Scientist: The target is a type II secretion system protein from Campylobacterota, possibly a single domain: MHRQAILTQLGYSVSENTIAQLERVIANTVGFEHIEKHLITLHDALKPLHSFVALSSNKDYFKIKNEAHGDELIDEVNAIIAKWAEKYKVTLEKVPNKHTYYVIAYK

The starting nanobody is: QLQLVESGGGLVQAGGSLRLSCTASGSTNSAGWFRQGPGKEREFVAVISGDGSTTYYVDSVKGRFTISRDNAKNTLYLQMNSLKSEDTAVYYCAANRKEDDRYHTYWGKGTRVTVSS

Structure prediction before any mutation:
């Protein structure tokens, strides 16, 4: 259903465990109803740049992972993520020493 | 429809403290505080998970503000210490609530905080 569609679009297998993980992540994200479709669109836009949206099991938030190849593309993808967050009013928290961002809330 | 009511705002001198409260008309999942300063867009301040176990803060308030909740009272708190003029804003609480199979976001009407120098 709705949860299955989100998991499939993010490249996850649908199971009781992935549904439960997704449920915790959605529950933690204030304003997720305003972020959902933009996050999926971002995921699809980042795929050609070796970057993606994922579930974090340790923090129970969505994360955006920048795994672009080379420093110039890394900087370009970081800029895309920052502009996306500003445009759609998303609060991000960057993981120290990584090109990874937690999706905290809609503001 | 869930209702959120903020209280505890007021005028305070820089360096002072205030405690904001947000009482919900029912249970909520994650909840948070946001603020809108004069001539600015609303910005994130702090968020707390439904069970209270996980919190996040904007960098400018870390170490000074503490978010907490009392689920028995359906009440969210923001303890604001070492207040600065930059903290002057209308403070809003917001909460997620699962209704059927979807989460909806509810907002309070805000409480004004003015920090004088």
């Amino acid at each position: 259903m709705h949860r299955q569609a989100i998991l499939t679009q993010l490249g996850y297998s649908v199971s009781e465990n992935t549904i439960a993980q997704l449920e915790r992540v959605i529950a933690n994200t204030v304003g997720f109803e305003h972020i959902e479709k933009h996050l999926i669109t971002l995921h699809d836009a980042l795929k050609p740049l070796h970057s993606f949206v994922a579930l974090s099991s340790n923090k129970d938030y969505f994360k955006i992972k920048n795994e672009a190849h080379g420093d110039e593309l890394i900087d370009e993808v970081n800029a895309i993520i920052a502009k996306w967050a500003e445009k759609y009013k998303v609060t991000l928290e960057k993981v120290p020493n990584k090109h990874t961002y937690y999706v905290i809330a809609y503001k | 429809q869930l209702q959120l009511v903020e209280s505890g705002g007021g005028l305070v001198q820089a360096g002072g403290s205030l405690r904001l409260s947000c009482t919900a008309s029912g249970s909520t999942n994650s909840a948070g505080w946001f603020r809108q300063g004069p001539g600015k867009e609303r910005e994130f301040v702090a968020v707390i998970s439904g069970d209270g176990s996980t919190t996040y803060y904007v960098d400018s308030v870390k170490g000074r503000f503490t978010i907490s909740r009392d689920n028995a009272k359906n009440t969210l708190y923001l303890q604001m210490n070492s207040l600065k003029s930059e903290d002057t804003a209308v403070y809003y609480c917001a909460a997620n609530r699962k209704e059927d199979d979807r989460y909806h976001t509810y907002w309070g009407k805000g409480t004004r905080v003015t920090v004088s120098s």

How does it sit, numbering each chain sequentially?

Colleague: All structures and binding outcomes here come from computation, not measurement. The binder's CDR3 loop lies along the target's Glu23 to Glu33 stretch and reaches its His2 and Arg3. CDR1 meets target Ala27 and Asn28. The binder's Phe34, Phe44 and Tyr56 rest mainly against target strands, around Ile104.

Scientist: In CDR3, Asp101 hydrogen-bonds through its backbone to target Arg3. Is the D101E variant predicted to be a stronger or weaker binder?

Colleague: Far weaker, with no reliable placement on the target. The charge is unchanged, so side-chain length may matter, though a backbone contact doesn't explain why.

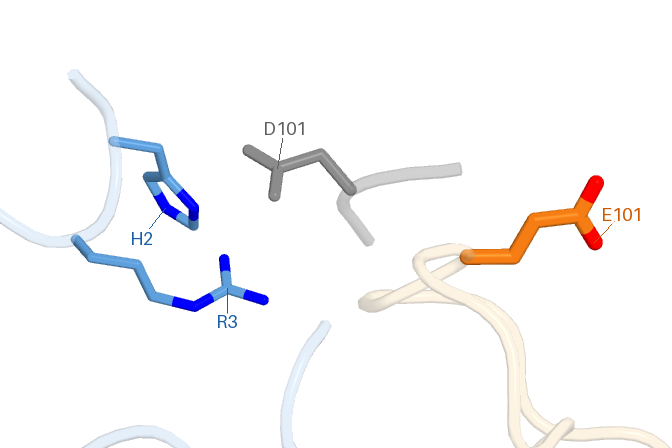
D101E overlaid on the earlier pose near target His2 and Arg3, with the old side chain gray, the new orange and target residues blue. Here and below, any dashes link polar atoms that lie close in one sampled model; the text goes by what most predictions agree on, which may be fewer bonds.

Scientist: CDR1's Ser30 hydrogen-bonds to the backbone of target Ala27 and Asn28 and rests against the latter. Is S30A predicted to help?

Colleague: Yes, and it carries forward. Ala30 still touches target Asn28 and makes a backbone-to-backbone bond with Ala27. Binder Asn29 and Tyr103 gain contacts, while Lys98 loses its salt bridge to target Glu23. The smaller side chain may let the loops settle differently.

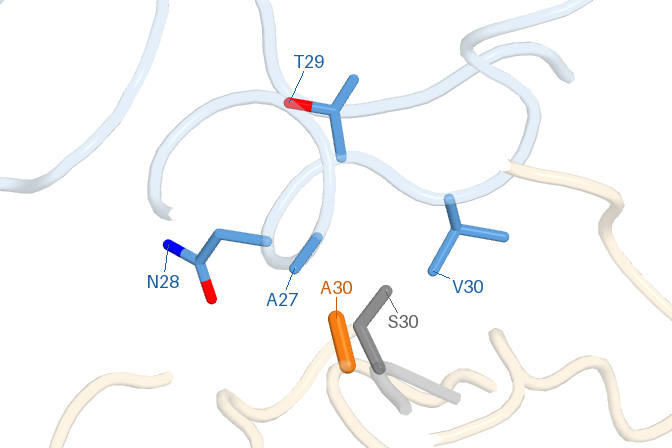
S30A beside target Ala27 through Val30.

Scientist: Binder Asn29 and Ala30 now meet target Ala27, while CDR3's Thr105 bonds to target Gly31 and Glu33. Does predicted binding rise with N29S+A30E+T105A?

Colleague: No, it falls sharply, leaving no dependable pose. Glutamate may crowd position 30, and alanine removes Thr105's hydroxyl, but the changes can't be separated.

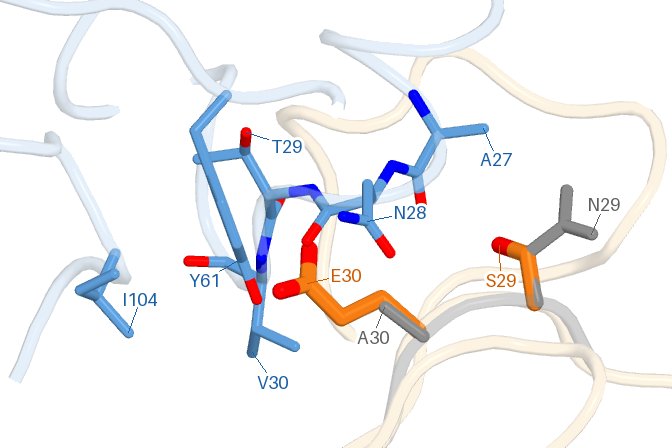
A30E and N29S overlaid on the earlier pose near target Ala27, Asn28 and Tyr61.

Scientist: Just past CDR2, Tyr56 touches target Tyr61, Glu93 and Ile104. In CDR3, Asn96 bonds to the target backbone at Ala27 and Thr29, and His104 to target Glu33. Is Y56L+N96E+H104R stronger or weaker than the best design so far?

Colleague: Much weaker in the prediction, with no clear docking arrangement. Disturbed hydrogen bonds or the lost aromatic surface could each contribute.

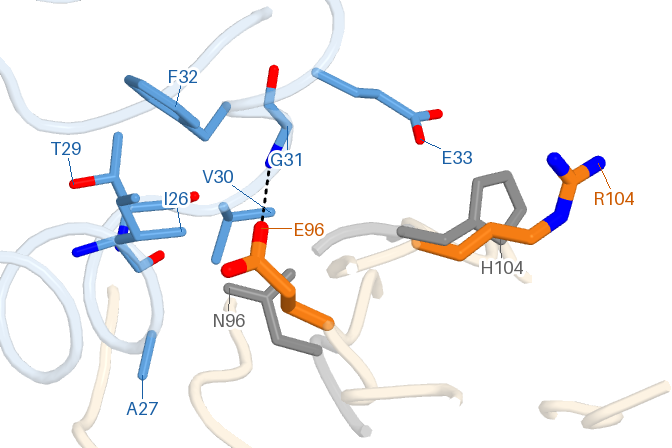
N96E and H104R near target Ala27, Thr29 and Glu33.

Scientist: CDR3's Asp100 only grazes target Arg3. Does D100Q benefit modelled binding?

Colleague: No, it makes little difference and isn't kept. Gln100 has no lasting contact. Binder Arg102 and Tyr103 gain contacts, while binder Lys62 loses a salt bridge and Asp101 its backbone bond, so gains and losses may cancel.

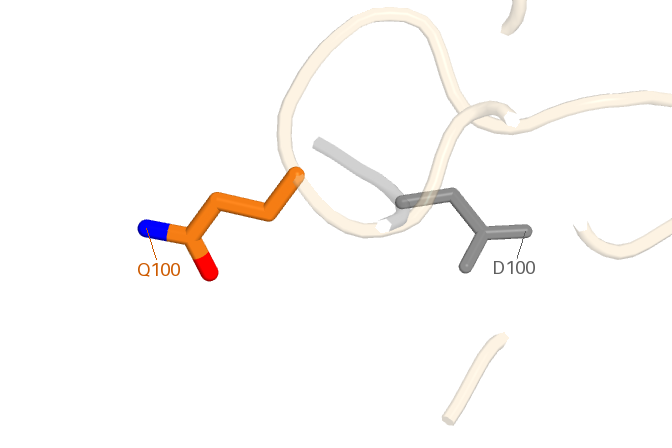
D100Q, with no target residue close enough to draw.

Scientist: Binder Ala30 sits against target Ala27 and Asn28. Does A30Y raise predicted binding?

Colleague: No, it drops steeply, and the pose becomes uncertain. With the two backbones so close, there is probably no room for a ring.

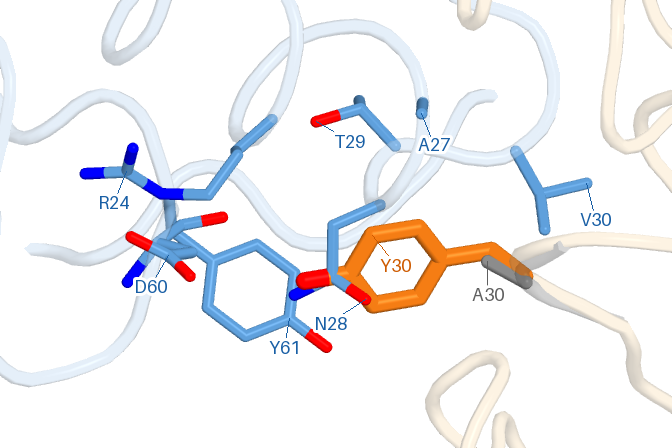
A30Y overlaid on the earlier pose near target Ala27, Asn28 and Tyr61.

Scientist: Binder His104 leans on target Glu33 and hydrogen-bonds to it. Should we expect a stronger or weaker binder from H104Y?

Colleague: A far weaker one is predicted, without a trustworthy pose. Tyrosine can donate a hydrogen bond too, but its longer reach may not suit the geometry.

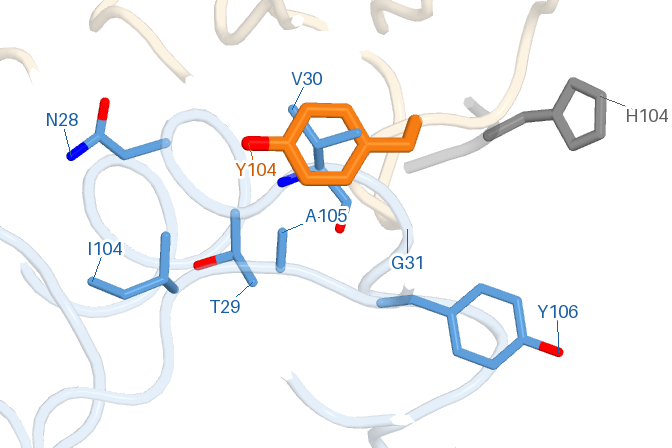
H104Y overlaid on the earlier pose near target Val30, Gly31 and Tyr106.

Scientist: Back at binder Ala30, next to target Ala27 and Asn28, is A30W beneficial?

Colleague: No, it badly harms predicted binding, and no convincing complex forms. As with tyrosine, bulk probably keeps the backbones apart.

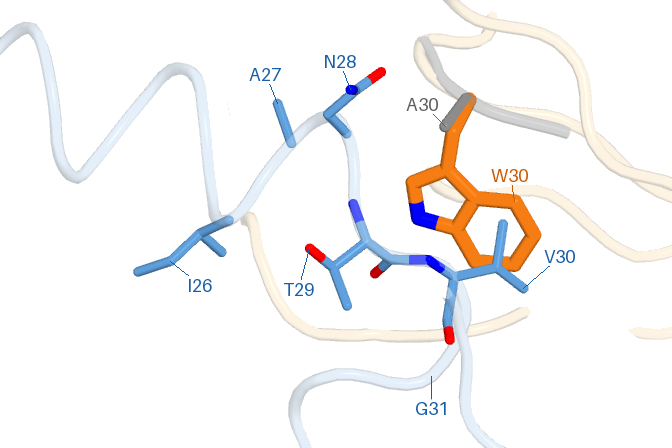
A30W overlaid on the earlier pose near target Ile26 through Gly31.

Scientist: Framework Val47 touches target Ile104, and binder Asp100 brushes target Arg3. CDR3's Tyr103 bonds to target His2 and lies against its Arg3, Ile26 and Phe32. Does computed binding rise after V47I+D100E+Y103R?

Colleague: No, it falls a long way, with no settled placement. Trading an aromatic ring for a positive charge near target Arg3 may hurt, though this round doesn't isolate that.

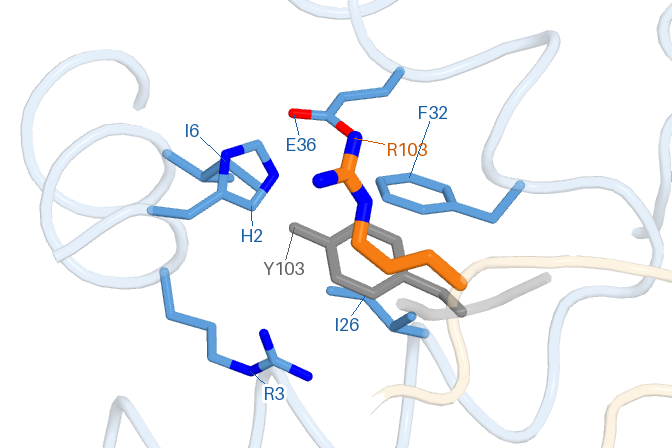
Y103R near target His2, Arg3, Ile26 and Phe32.

Scientist: Binder Val47 meets target Ile104, while binder Asn96 and Thr105 bond to the target backbone at Ala27, Thr29 and Gly31. Is V47M+N96D+T105P predicted to bind more strongly or more weakly?

Colleague: Far more weakly, and its contacts can't be assigned reliably. Aspartate lacks asparagine's donor group, and proline has neither a hydroxyl nor a backbone NH, so lost hydrogen bonds are plausible. Methionine may contribute too.

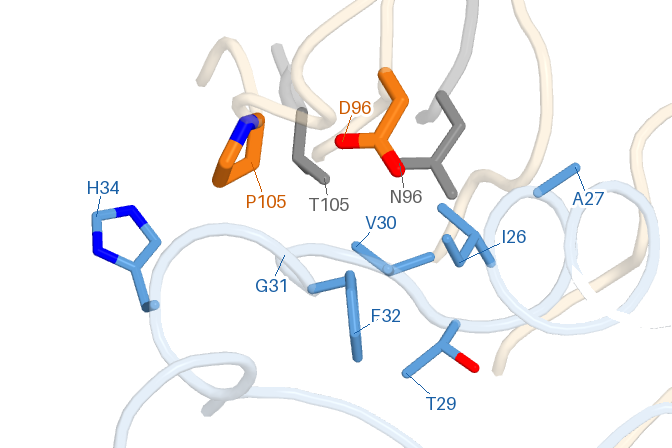
N96D and T105P near target Ala27, Thr29 and Gly31.

Scientist: Binder Asn29 touches target Ala27, and binder His104 bonds to target Glu33. Does N29Y+H104F help?

Colleague: No, it is predicted to be very harmful, leaving the pose unresolved. Phenylalanine can't make histidine's hydrogen bond, and the result echoes H104Y, but N29Y may share the blame.

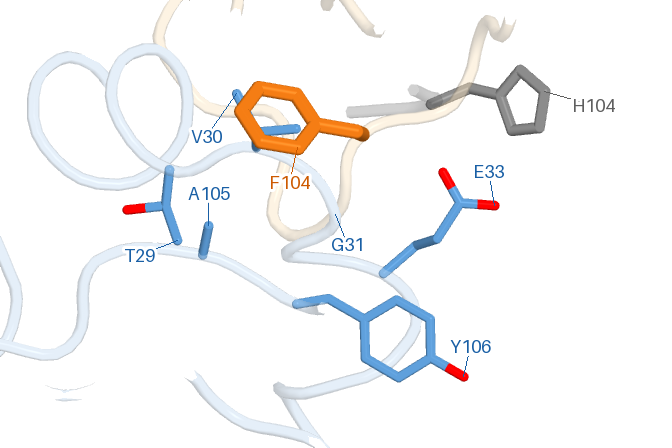
H104F overlaid on the earlier pose near target Gly31, Glu33 and Tyr106.

Scientist: Neither Lys98 nor Glu99 in CDR3 now holds a consistent target contact. Does predicted binding rise with K98I+E99R?

Colleague: Yes, and both changes join S30A in the best design so far. Ile98 nestles against target Ile26 and Ala27, while Arg99 stays unengaged. Binder Asn96 gains a bond to target Ile26's backbone. At target Glu33, binder Thr105 gains a bond and His104 loses packing. Covering a nonpolar patch may help, but neither change is tested alone.

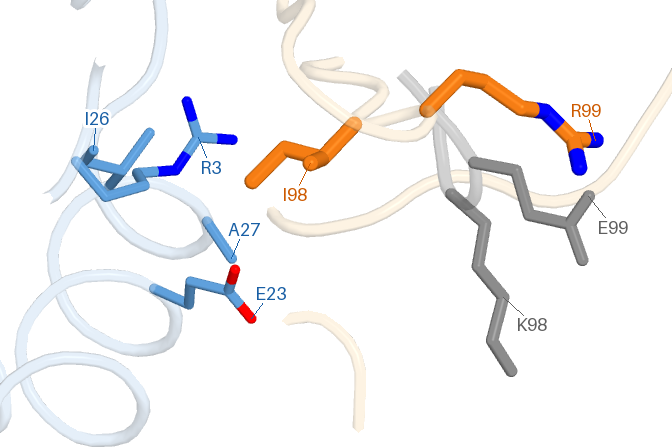
K98I+E99R near target Glu23, Ile26 and Ala27, with the old binder overlaid on the new pose.

Scientist: CDR2's Thr54 skims target Tyr61. Binder Tyr56 covers target Tyr61, Glu93 and Ile104, and binder Ile98 covers target Ile26 and Ala27. Is T54H+Y56R+I98F stronger or weaker?

Colleague: Stronger by prediction, so all three are kept. Arg56 touches target Tyr61 and forms a salt bridge with Glu93, despite the target's positive Lys59 nearby. His54 has no regular partner, and Phe98 hardly reaches target Arg3. Binder Asp101 gains a salt bridge to that arginine and binder Asn96 adds contacts, while binder Tyr103 leaves target His2 and Arg3. The new charge pairs may explain the gain, though no single change can take credit.

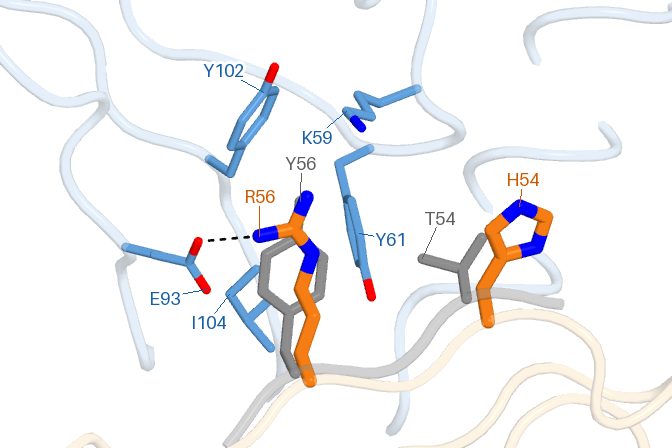
Y56R and T54H near target Lys59, Tyr61 and Glu93.

Scientist: Binder Arg99 has no stable contact, while binder Tyr103 now bonds to target Glu23 and rests on Ile26 and Ala27. Is R99P+Y103R expected to aid binding?

Colleague: No, it is strongly detrimental in the prediction. Pro99 remains unengaged, and Arg103 merely brushes target Glu33. Binder Asp101 loses its backbone bond, and binder Arg102 lets go of target His2. Removing the ring, constraining the loop with proline, or both may displace CDR3.

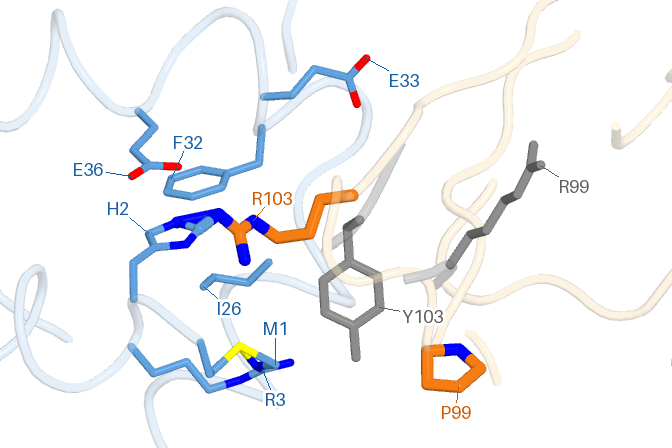
Y103R and R99P near target His2, Arg3 and Glu33.

Scientist: Binder Arg56 pairs with target Glu93 and touches Tyr61, close to Lys59. Does R56K raise modelled binding?

Colleague: No, it stays about level, so arginine remains. Lys56 keeps the salt bridge and packing and also touches target Ile104. Either long, positive side chain seems to serve.

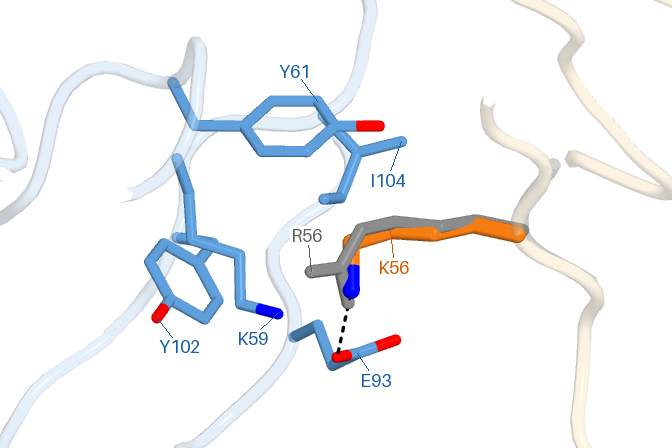
R56K near target Tyr61, Glu93 and Ile104.

Scientist: Binder Ala30 adjoins target Ala27 and Asn28, and CDR2's Ser49 just reaches that Asn28. Binder Tyr103 contacts target Glu23, Ile26 and Ala27. Is A30Y+S49N+Y103W predicted to be stronger or weaker?

Colleague: Far weaker, with no credible pose. A30Y is damaging alone and could account for this, so we learn little about the other two.

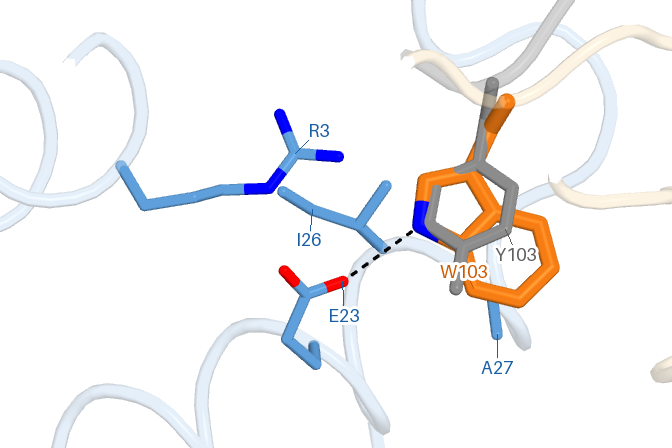
Y103W near target Arg3, Glu23, Ile26 and Ala27.

Scientist: Binder Phe98 lightly touches target Arg3, and binder Thr105 bonds to and rests against target Gly31 and Glu33. Is F98E+T105R favorable?

Colleague: No, predicted binding suffers greatly, and the placement is uncertain. Arginine probably can't reproduce threonine's short hydrogen bond to the backbone, though the new glutamate may also matter.

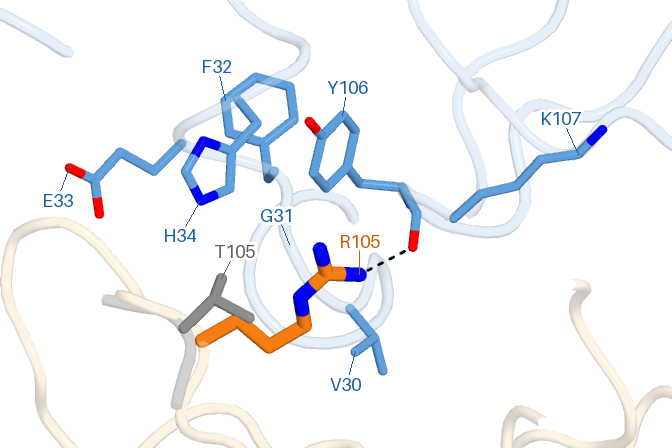
T105R near target Gly31, Glu33 and His34.

Scientist: CDR3's Arg102 lies against target His2 and hydrogen-bonds to it. Does predicted binding rise with R102S?

Colleague: No, it falls. Ser102 keeps no target contact, and binder Asp101 loses its backbone bond to target Arg3. Serine is probably too short to hold this edge of the interface.

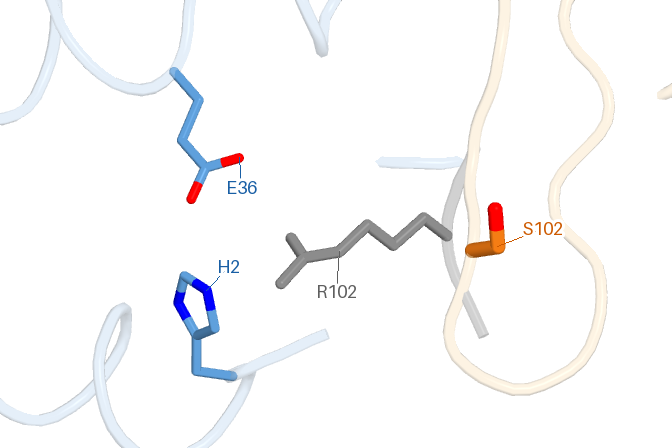
R102S near target His2 and Glu36.

Scientist: Which design is best overall?

Colleague: The one carrying S30A+T54H+Y56R+I98F+E99R, where position 98 starts as lysine and passes through isoleucine. It has a confidently modelled interface and is predicted to bind far better than the start: QLQLVESGGGLVQAGGSLRLSCTASGSTNAAGWFRQGPGKEREFVAVISGDGSHTRYVDSVKGRFTISRDNAKNTLYLQMNSLKSEDTAVYYCAANRFRDDRYHTYWGKGTRVTVSS

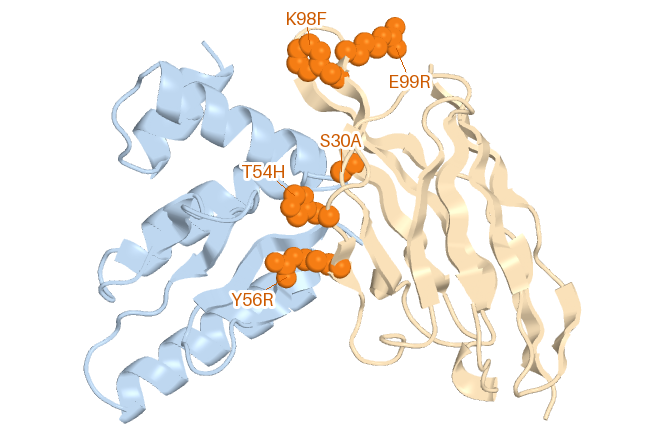
The whole final complex, with the target pale blue, the binder pale orange and side chains that differ from the start as orange spheres.

Scientist: What does this target want from a binder?

Colleague: The predictions favor compact residues along the target's exposed backbone from Ile26 to Gly31: alanine at binder position 30, and the hydrogen-bonding Asn96 and Thr105. Binder Tyr103 supplies a ring against target Ile26 and Ala27 and a bond to Glu23. Those last three binder positions change only in combinations, so their individual importance is inferred.

Binder Asp101 and Arg102 suit target Arg3 and His2, and arginine or lysine at binder position 56 complements target Glu93. The framework's Phe34 and Phe44, never varied, provide nonpolar packing against the target's strands.

The predictions disfavor bulky rings at binder position 30, lengthening Asp101, shortening Arg102 to serine, and replacing His104 with tyrosine. Even a change that preserves charge or a ring can be costly where shape appears to matter.